Biochemist: The target is adenine phosphoribosyltransferase from Gammaproteobacteria: MPLSELEQHIRCIPDFPKPGILFRDMTPLLHDRFRDTIDAVIALFSVEEWQGIDAIVGVESRGFILAGGLSYALDKGLLVVRKPGKLPPPHHTVSYALEYGQDSLQMSSNFTPQRVLIADDVLATGGTLRATCELCERCGHTVVGTATLINLAGLNDFMWNGLRNRALFTYGD

The starting antibody Fv, numbered sequentially along each chain, is: VH: QVQLVQSGAEVKKPGASVKVSCKASGYNFTKYLMHWVRQAPGQGLEWMGYILVGDGTTKYNEKFKGKATMTSDTSASTAYMELSSLRSDDTAVYYCARFRPYPPSNNTYWGQGTTVTVSS VL: DIVMTQSPSTLSASVGDRVTITCKASQSVGNDLAWYQQKPGKAPKLLISDATSLASGVPSRFSGSGSGTEFTLTISSLQPDDFATYFCQQEGYFPFTFGQGTKLEIK

Folding the sequences together gives this model.
């Protein structure tokens, strides 16, 4: 399915959460075109690139949706990244700053080193995605790519070890 | 590259109507708000409202309800703003603009402006 | 409607000067404040968003500060290209409103 047809299933909600903001609601895409969406994300990478990926990493909570679909469709392992208090030891933790306070993410450290692709729904500032990349490497994994449904390009210049994020749809600059 | 190109200047008599166009290119027209802003001669800027060009949803500054009507043609990637019952104090430059989407971006994009002159 | 009041209305300055333009909101708008530059016959150009964030391609001599009801645009060392009219805009509440403008003129 052409990306332009998939994009029609993104619902734009003006003035959410505040005046002048245009929220891009992906729930119609997930409900009506989930298989097509997963197939489109798979197409962002070559067959050779997928052969270099052992597992998919999903970030809590909405990143689990894309990562689960990819893991199932590609028959690759699924690793999860969660907020504190959700994973039993042994695990590693990475903290990162927010405008008001900080956030933390955790990953189980009881898996052997793997080549991983990180999947999430939206790349905004890049804080979550960067923290996830750091976390995977602390657990001994090699991050070989990242993929999202949306990249809000005006908010980030994200890159990890020379690798740019791949996204179905890019908004902003 | 994002570009907004507006229709040419208009001279109208009081009581007439005018429809200003704004043709967009370089981005997915249906996935962004299009704002309209006016600037009377020697004056500041006034926000008139927006249209979500994909579904036609509008939000008007109360000052311009009944005066302005914003529409769009998605097949032509063009937004329109029509002014009705023109008066001399409607004389202004009218801009279309793509303001910052969610989340706020580092850029805004403006049309070159359309001068509307209302004189008897 | 939230009234945005700029001061001064006109400012005369020389190349190399540090200039400051202020913008006062009639009620708090948090950080939802933008600064624009406009030259005669041209559309406005975004300089600052969210009170302090420099827009893409804008020289670092421009800076914004403040929050709530009082905001400041500063040009640290004025250049010939900076002689223009400057507007603030609040984006926190509908309708969005602009200040009346500050014309920055060569002395």
């Amino acid at each position: 399915m052409p990306l332009s047809e998939l994009e029609q299933h993104i619902r734009c909600i003006p003035d959410f959460p505040k005046p002048g903001i245009l929220f891009r609601d992906m729930t119609p895409l997930l409900h009506d075109r989930f298989r097509d969406t997963i197939d489109a994300v798979i197409a962002l990478f070559s067959v050779e690139e997928w052969q270099g990926i052992d597992a998919i990493v999903g970030v809590e909570s909405r990143g689990f949706i894309l990562a689960g679909g990819l893991s199932y469709a590609l028959d690759k392992g699924l690793l999860v990244v969660r907020k504190p208090g959700k994973l039993p030891p042994p695990h590693h933790t990475v903290s990162y700053a927010l405008e008001y306070g900080q956030d933390s993410l955790q990953m189980s450290s009881n898996f052997t080193p793997q080549r991983v692709l990180i999947a999430d729904d939206v790349l905004a500032t890049g804080g979550t995605l960067r923290a996830t990349c750091e976390l995977c490497e602390r657990c001994g994994h090699t991050v070989v790519g990242t993929a999202t449904l949306i990249n809000l390009a005006g908010l980030n210049d994200f890159m990890w070890n020379g690798l740019r994020n791949r996204a179905l749809f890019t908004y902003g600059d | 590259q994002v570009q907004l190109v507006q229709s040419g200047a208009e001279v109208k008599k009081p009581g007439a109507s005018v429809k200003v166009s704004c043709k967009a290119s370089g981005y997915n027209f249906t996935k962004y708000l299009m704002h309209w802003v006016r600037q009377a001669p020697g004056q500041g800027l006034e926000w008139m409202g927006y249209i979500l060009v994909g579904d036609g949803t509008t939000k008007y500054n109360e000052k311009f309800k009944g005066k302005a009507t914003m529409t769009s043609d998605t097949s032509a990637s063009t937004a329109y703003m029509e002014l009705s019952s023109l008066r001399s104090d409607d004389t202004a430059v009218y801009y279309c603009a793509r303001f910052r989407p969610y989340p706020p971006s580092n850029n805004t994009y403006w049309g070159q402006g359309t001068t509307v002159t209302v004189s008897s | 409607d939230i009234v945005m009041t700029q001061s001064p209305s006109t400012l005369s300055a020389s190349v190399g000067d540090r200039v400051t333009i202020t913008c006062k909101a009639s009620q708090s708008v948090g950080n939802d404040l933008a600064w624009y530059q406009q030259k005669p016959g041209k559309a406005p150009k975004l300089l600052i968003s969210d009170a302090t964030s420099l827009a893409s391609g804008v020289p670092s001599r421009f800076s914004g500060s403040g929050s709530g009801t009082e905001f400041t645009l500063t040009i640290s060392s004025l250049q010939p290209d900076d002689f223009a009219t400057y507007f603030c805009q609040q984006e926190g509440y509908f309708p969005f409103t602009f200040g009346q403008g500050t014309k920055l003129e060569i002395k």

Structural biologist: Every structure and binding effect here is a computed prediction, not a measurement.

Biochemist: Using HC and LC for the antibody's heavy and light chains, what's the verdict on HC N28K + G54L?

Structural biologist: Unfavourable, with weaker predicted binding. HC K28 turns a hydrogen bond to target E7 into a salt bridge and reaches target T170 and Y171, while HC L54 meets target C12. However, HC K31 loses its bond to the target's I10 backbone, and HC Y32 leaves target Y171. Neither swap can be blamed alone. The starting design remains our template, the best so far.

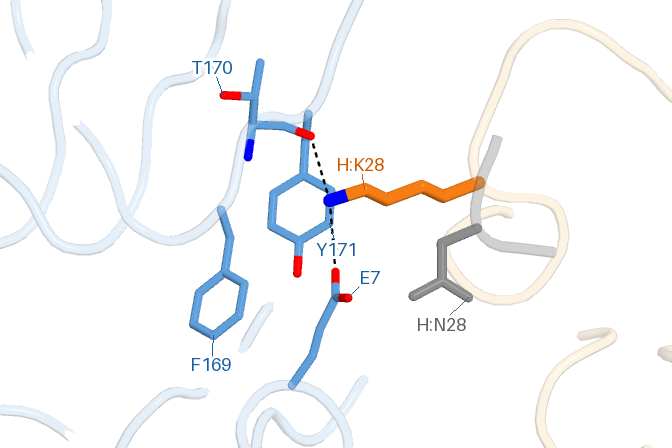
HC N28K near target E7, T170 and Y171, with the old side chain gray, the new one orange and target residues blue. Each close-up shows one of several predicted models, with close polar atoms joined by dashes; the text counts only contacts that most of the models share.

Biochemist: Does the HC Y32K candidate hold onto the target as well as before?

Structural biologist: No, it's predicted to hold far less well. The tyrosine rests against target Y171 and hydrogen-bonds to the target's G172 backbone. The lysine can't be placed reliably, so repulsion from nearby target R24 is only a guess.

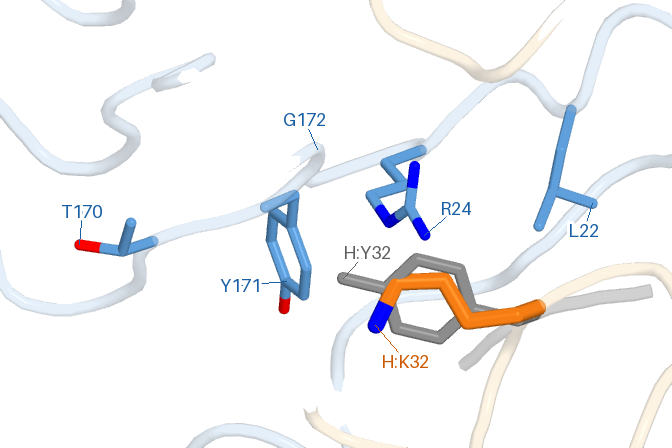
HC Y32K near target R24, Y171 and G172.

Biochemist: Does HC K31L reduce affinity?

Structural biologist: Yes, predicted affinity falls. Leucine still touches target E7 and Y171, but its side chain can't donate lysine's hydrogen bonds to the backbone of target E7 and I10, which probably matters. Contact with target C12 also goes, as does HC Y32's packing.

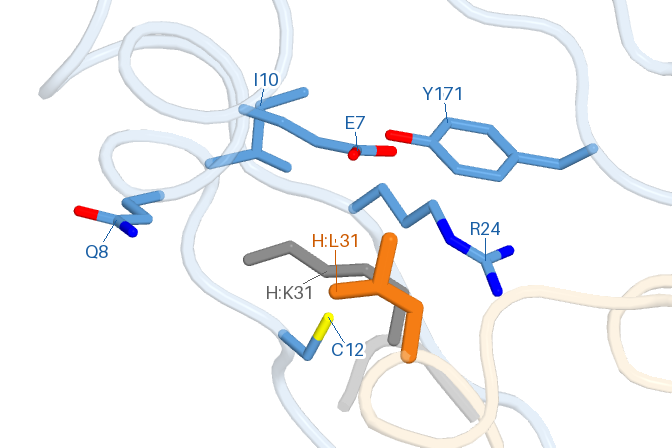
HC K31L near target E7, I10, C12 and Y171.

Biochemist: What happens to binding with HC N28K + Y102E?

Structural biologist: Predicted binding increases, and this becomes the template. In CDR-H3, HC Y102 lies against target I21, whereas the glutamate forms a salt bridge with target R24 and touches target L152. HC K28 again pairs with target E7. Matching charges plausibly helps, though neither swap is isolated.

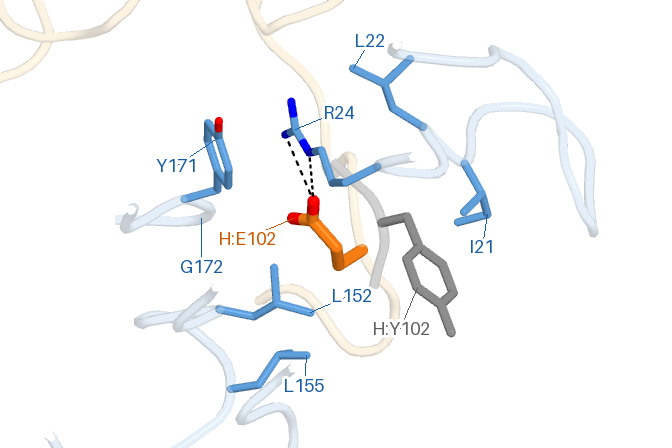
HC Y102E near target I21, R24 and L152.

Biochemist: What's the verdict on LC D32E + F96Y?

Structural biologist: Strongly unfavourable in the prediction. LC E32 keeps the salt bridge to target K18, but LC Y96 largely loses phenylalanine's contact with target P19 and G20. LC N31's hydrogen bond to target Y100 also disappears. The added hydroxyl or the longer acid may fit poorly; I can't separate them.

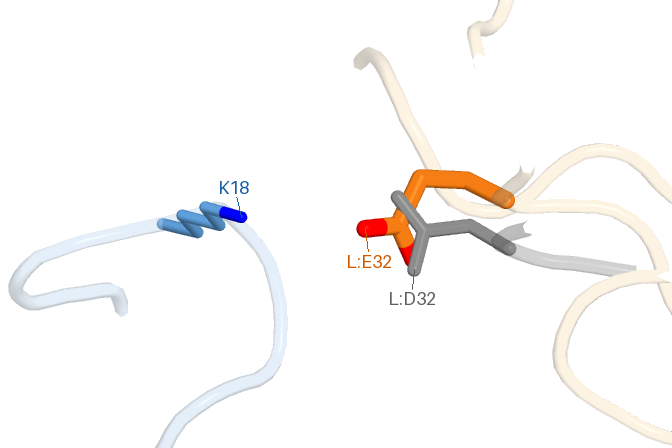
LC D32E near target K18.

Biochemist: Does LC N31P hold on as well as the template?

Structural biologist: Yes, about as well, by prediction. Proline gives up the hydrogen bond to target Y100 and finds no lasting replacement, so that bond looks dispensable. The template stays.

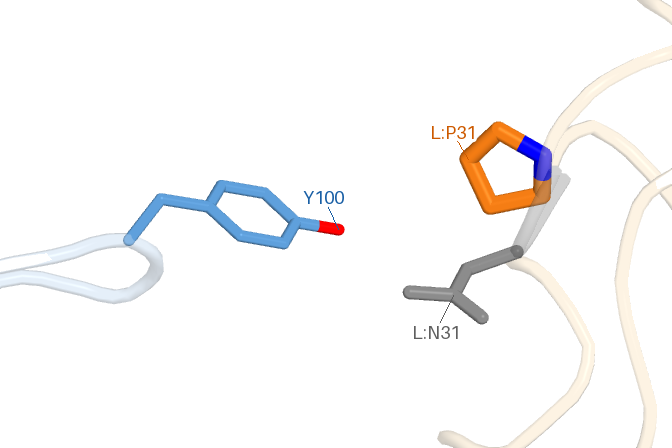
LC N31P near target Y100.

Biochemist: Does HC P101F + E102L reduce affinity?

Structural biologist: Yes, computed affinity drops sharply. HC P101 shares a backbone hydrogen bond with target L22; phenylalanine instead lies against target L22, R24, Y171 and G172. HC L102 touches target I21, abandoning target L152 and the salt bridge to target R24. Greasy contact seemingly can't replace those polar bonds, though either swap could be responsible.

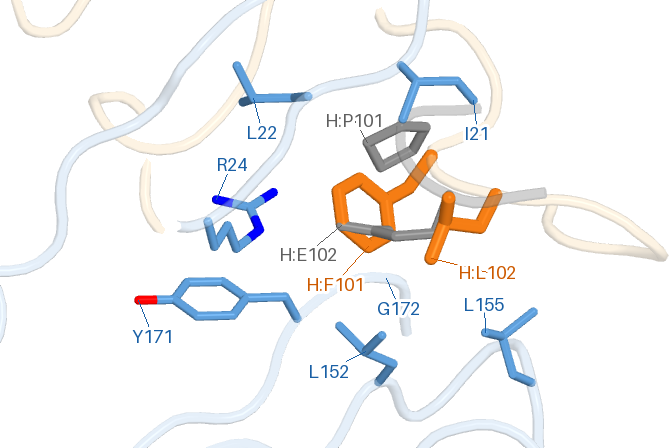
HC P101F + E102L near target I21, L22, R24 and Y171.

Biochemist: Suppose HC K31H goes in. What happens?

Structural biologist: Modelled binding decreases. Like leucine, histidine stays against target E7 and Y171 but misses the backbone of target E7 and I10. That suggests the site needs a long hydrogen-bond donor.

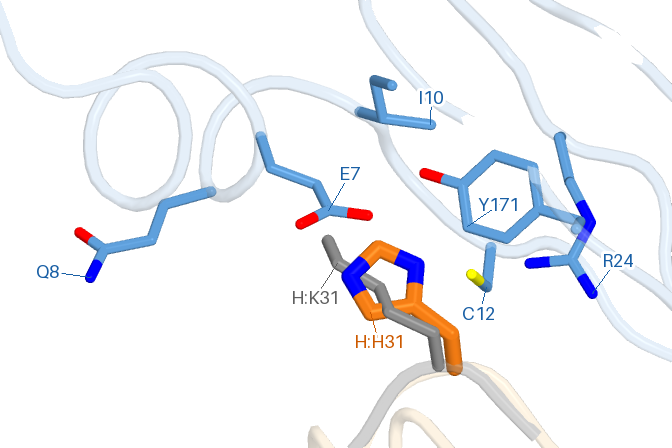
HC K31H near target E7, I10 and Y171.

Biochemist: And the verdict on HC K31R + P101Q?

Structural biologist: Favourable: predicted binding improves, and both enter the template. Arginine keeps lysine's backbone bonds and adds packing against target I10, despite sitting near positive target R24. Glutamine retains the backbone bond to target L22 and also nestles against it. HC N107 and Y109 gain bonds to the backbone of target G172 and D173, respectively. This candidate alone can't divide the credit.

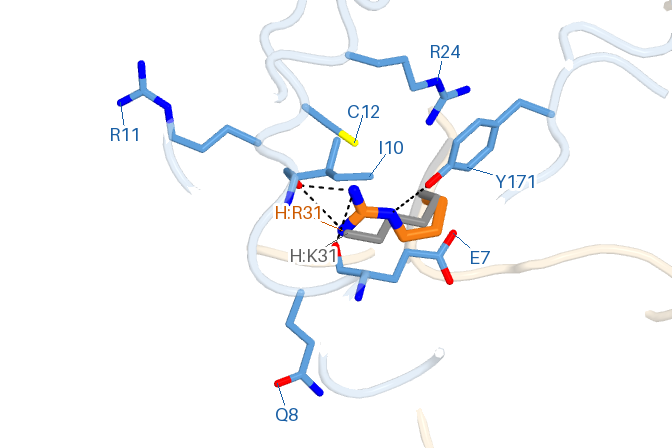
HC K31R near target E7, I10 and R24.

Biochemist: Does HC K28H hold on as well as before?

Structural biologist: No, it's expected to hold less well. Histidine only grazes target E7, losing lysine's salt bridge and its contacts with target T170 and Y171. HC R31 picks up a salt bridge to target E7, apparently without making up the difference.

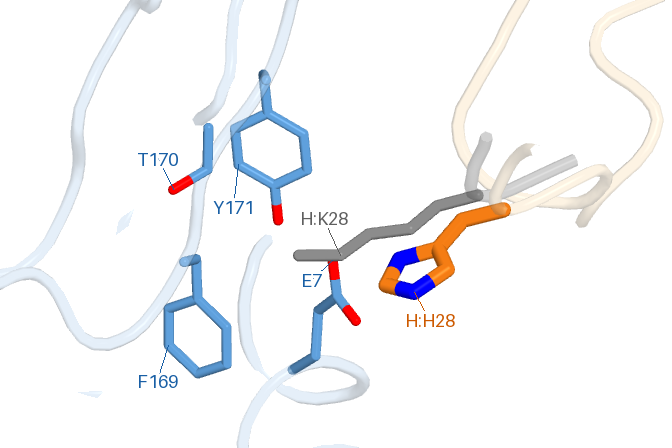
HC K28H near target E7, T170 and Y171.

Biochemist: Does HC Y32Q reduce affinity?

Structural biologist: No, predicted affinity is about level, so the template stays. Glutamine trades tyrosine's contacts with target Y171 and G172 for a hydrogen bond to target R24. The ring therefore seems optional, and lysine's trouble here may be its charge.

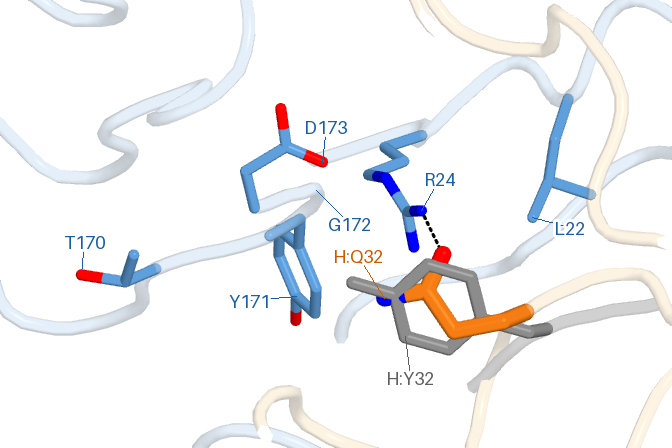
HC Y32Q near target R24, Y171 and G172.

Biochemist: What happens to binding with HC P103I?

Structural biologist: It increases in the prediction, giving a new template. Isoleucine keeps proline's contact with target I21 and adds target K18, while HC R100 settles against target I21 and HC P104 against target T125. The branched hydrophobic side chain may fit this target loop better.

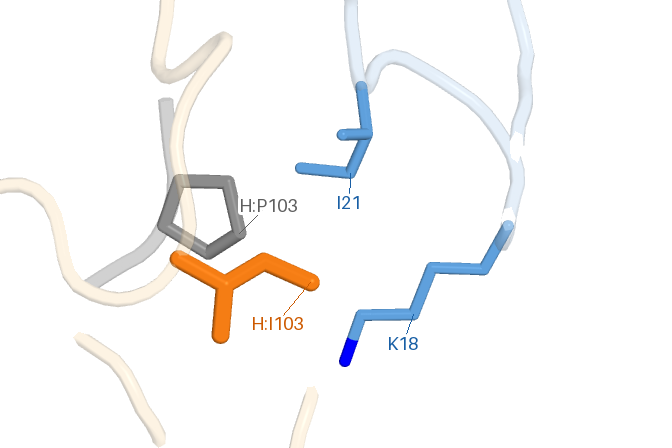
HC P103I near target K18 and I21.

Biochemist: What's the verdict on HC R100G + LC F94N?

Structural biologist: Neutral: computed binding is essentially unchanged, and the template stays. Glycine removes a positive charge near target K18 but sacrifices contact with target I21. Asparagine only brushes target D15 and P19, where phenylalanine sits snugly. Relieved repulsion might offset lost packing, or neither may matter much.

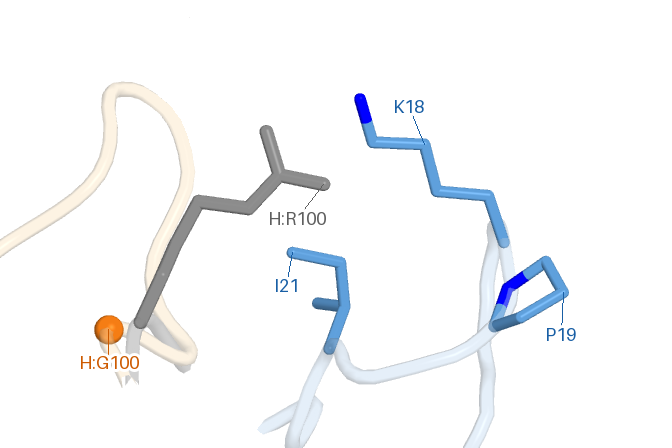
HC R100G near target K18, P19 and I21.

Biochemist: Does the HC R31K reversion hold on as well?

Structural biologist: No, its predicted hold is weaker. Lysine bonds to the backbone of target E7 but here misses target I10, and HC E102 slips off target L152. This isolates arginine's advantage in this template, perhaps because its broad guanidinium group spans both backbone sites more easily.

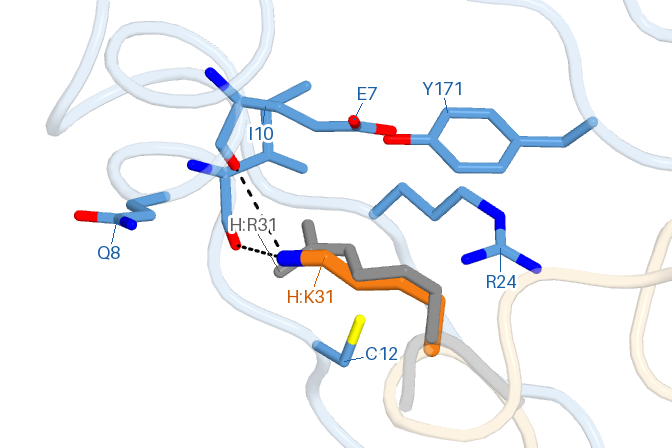
HC R31K near target E7, I10 and R24.

Biochemist: Does HC P104G reduce affinity?

Structural biologist: No, it raises predicted affinity and joins the template. Proline touches target T125 and L155, while glycine scarcely reaches the latter. Other contacts go too, including HC I103's with target K18, so the contacts don't explain the gain. Glycine might let the loop relax.

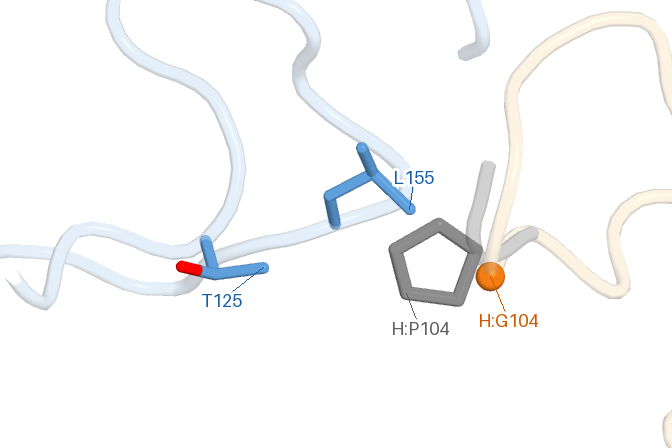
HC P104G near target T125 and L155.

Biochemist: Which design comes out best overall?

Structural biologist: The one carrying HC N28K + K31R + P101Q + Y102E + P103I + P104G. It's predicted to bind far better than the start, with a confidently modelled interface: VH: QVQLVQSGAEVKKPGASVKVSCKASGYKFTRYLMHWVRQAPGQGLEWMGYILVGDGTTKYNEKFKGKATMTSDTSASTAYMELSSLRSDDTAVYYCARFRQEIGSNNTYWGQGTTVTVSS VL: DIVMTQSPSTLSASVGDRVTITCKASQSVGNDLAWYQQKPGKAPKLLISDATSLASGVPSRFSGSGSGTEFTLTISSLQPDDFATYFCQQEGYFPFTFGQGTKLEIK

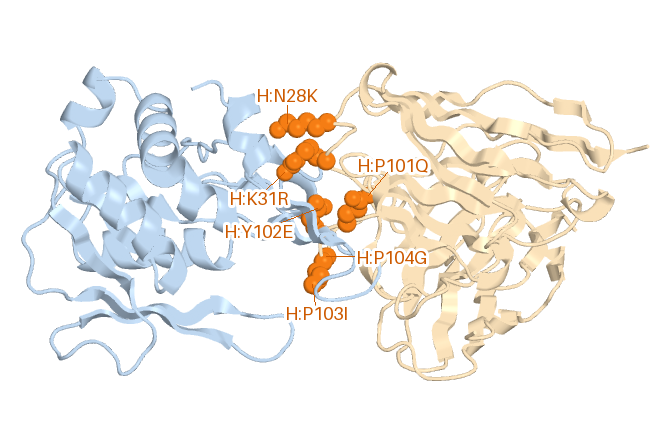
The final complex, with the target pale blue, the binder pale orange and side chains that differ from the start as orange spheres.

Biochemist: So what does this target want from a binder?

Structural biologist: The predictions favour long, positive donors in CDR-H1: lysine at HC 28 for target E7, and arginine at HC 31 for the backbone of target E7 and I10. HC 32 accepts tyrosine or glutamine. In CDR-H3, they favour hydrophobic isoleucine at HC 103 against target I21, and glycine at HC 104. Glutamate at HC 102 facing target R24 and a backbone bond from HC 101 to target L22 also look useful, though that evidence comes from paired swaps.

Around these, HC L33, Y50 and L52 and LC F94 and F96 cover the target's stretch from C12 to L22, and LC D32 pairs with target K18. The predictions argue against histidine at HC 28 or 31, leucine at HC 31, lysine at HC 32, and the pairs HC P101F + E102L and LC D32E + F96Y.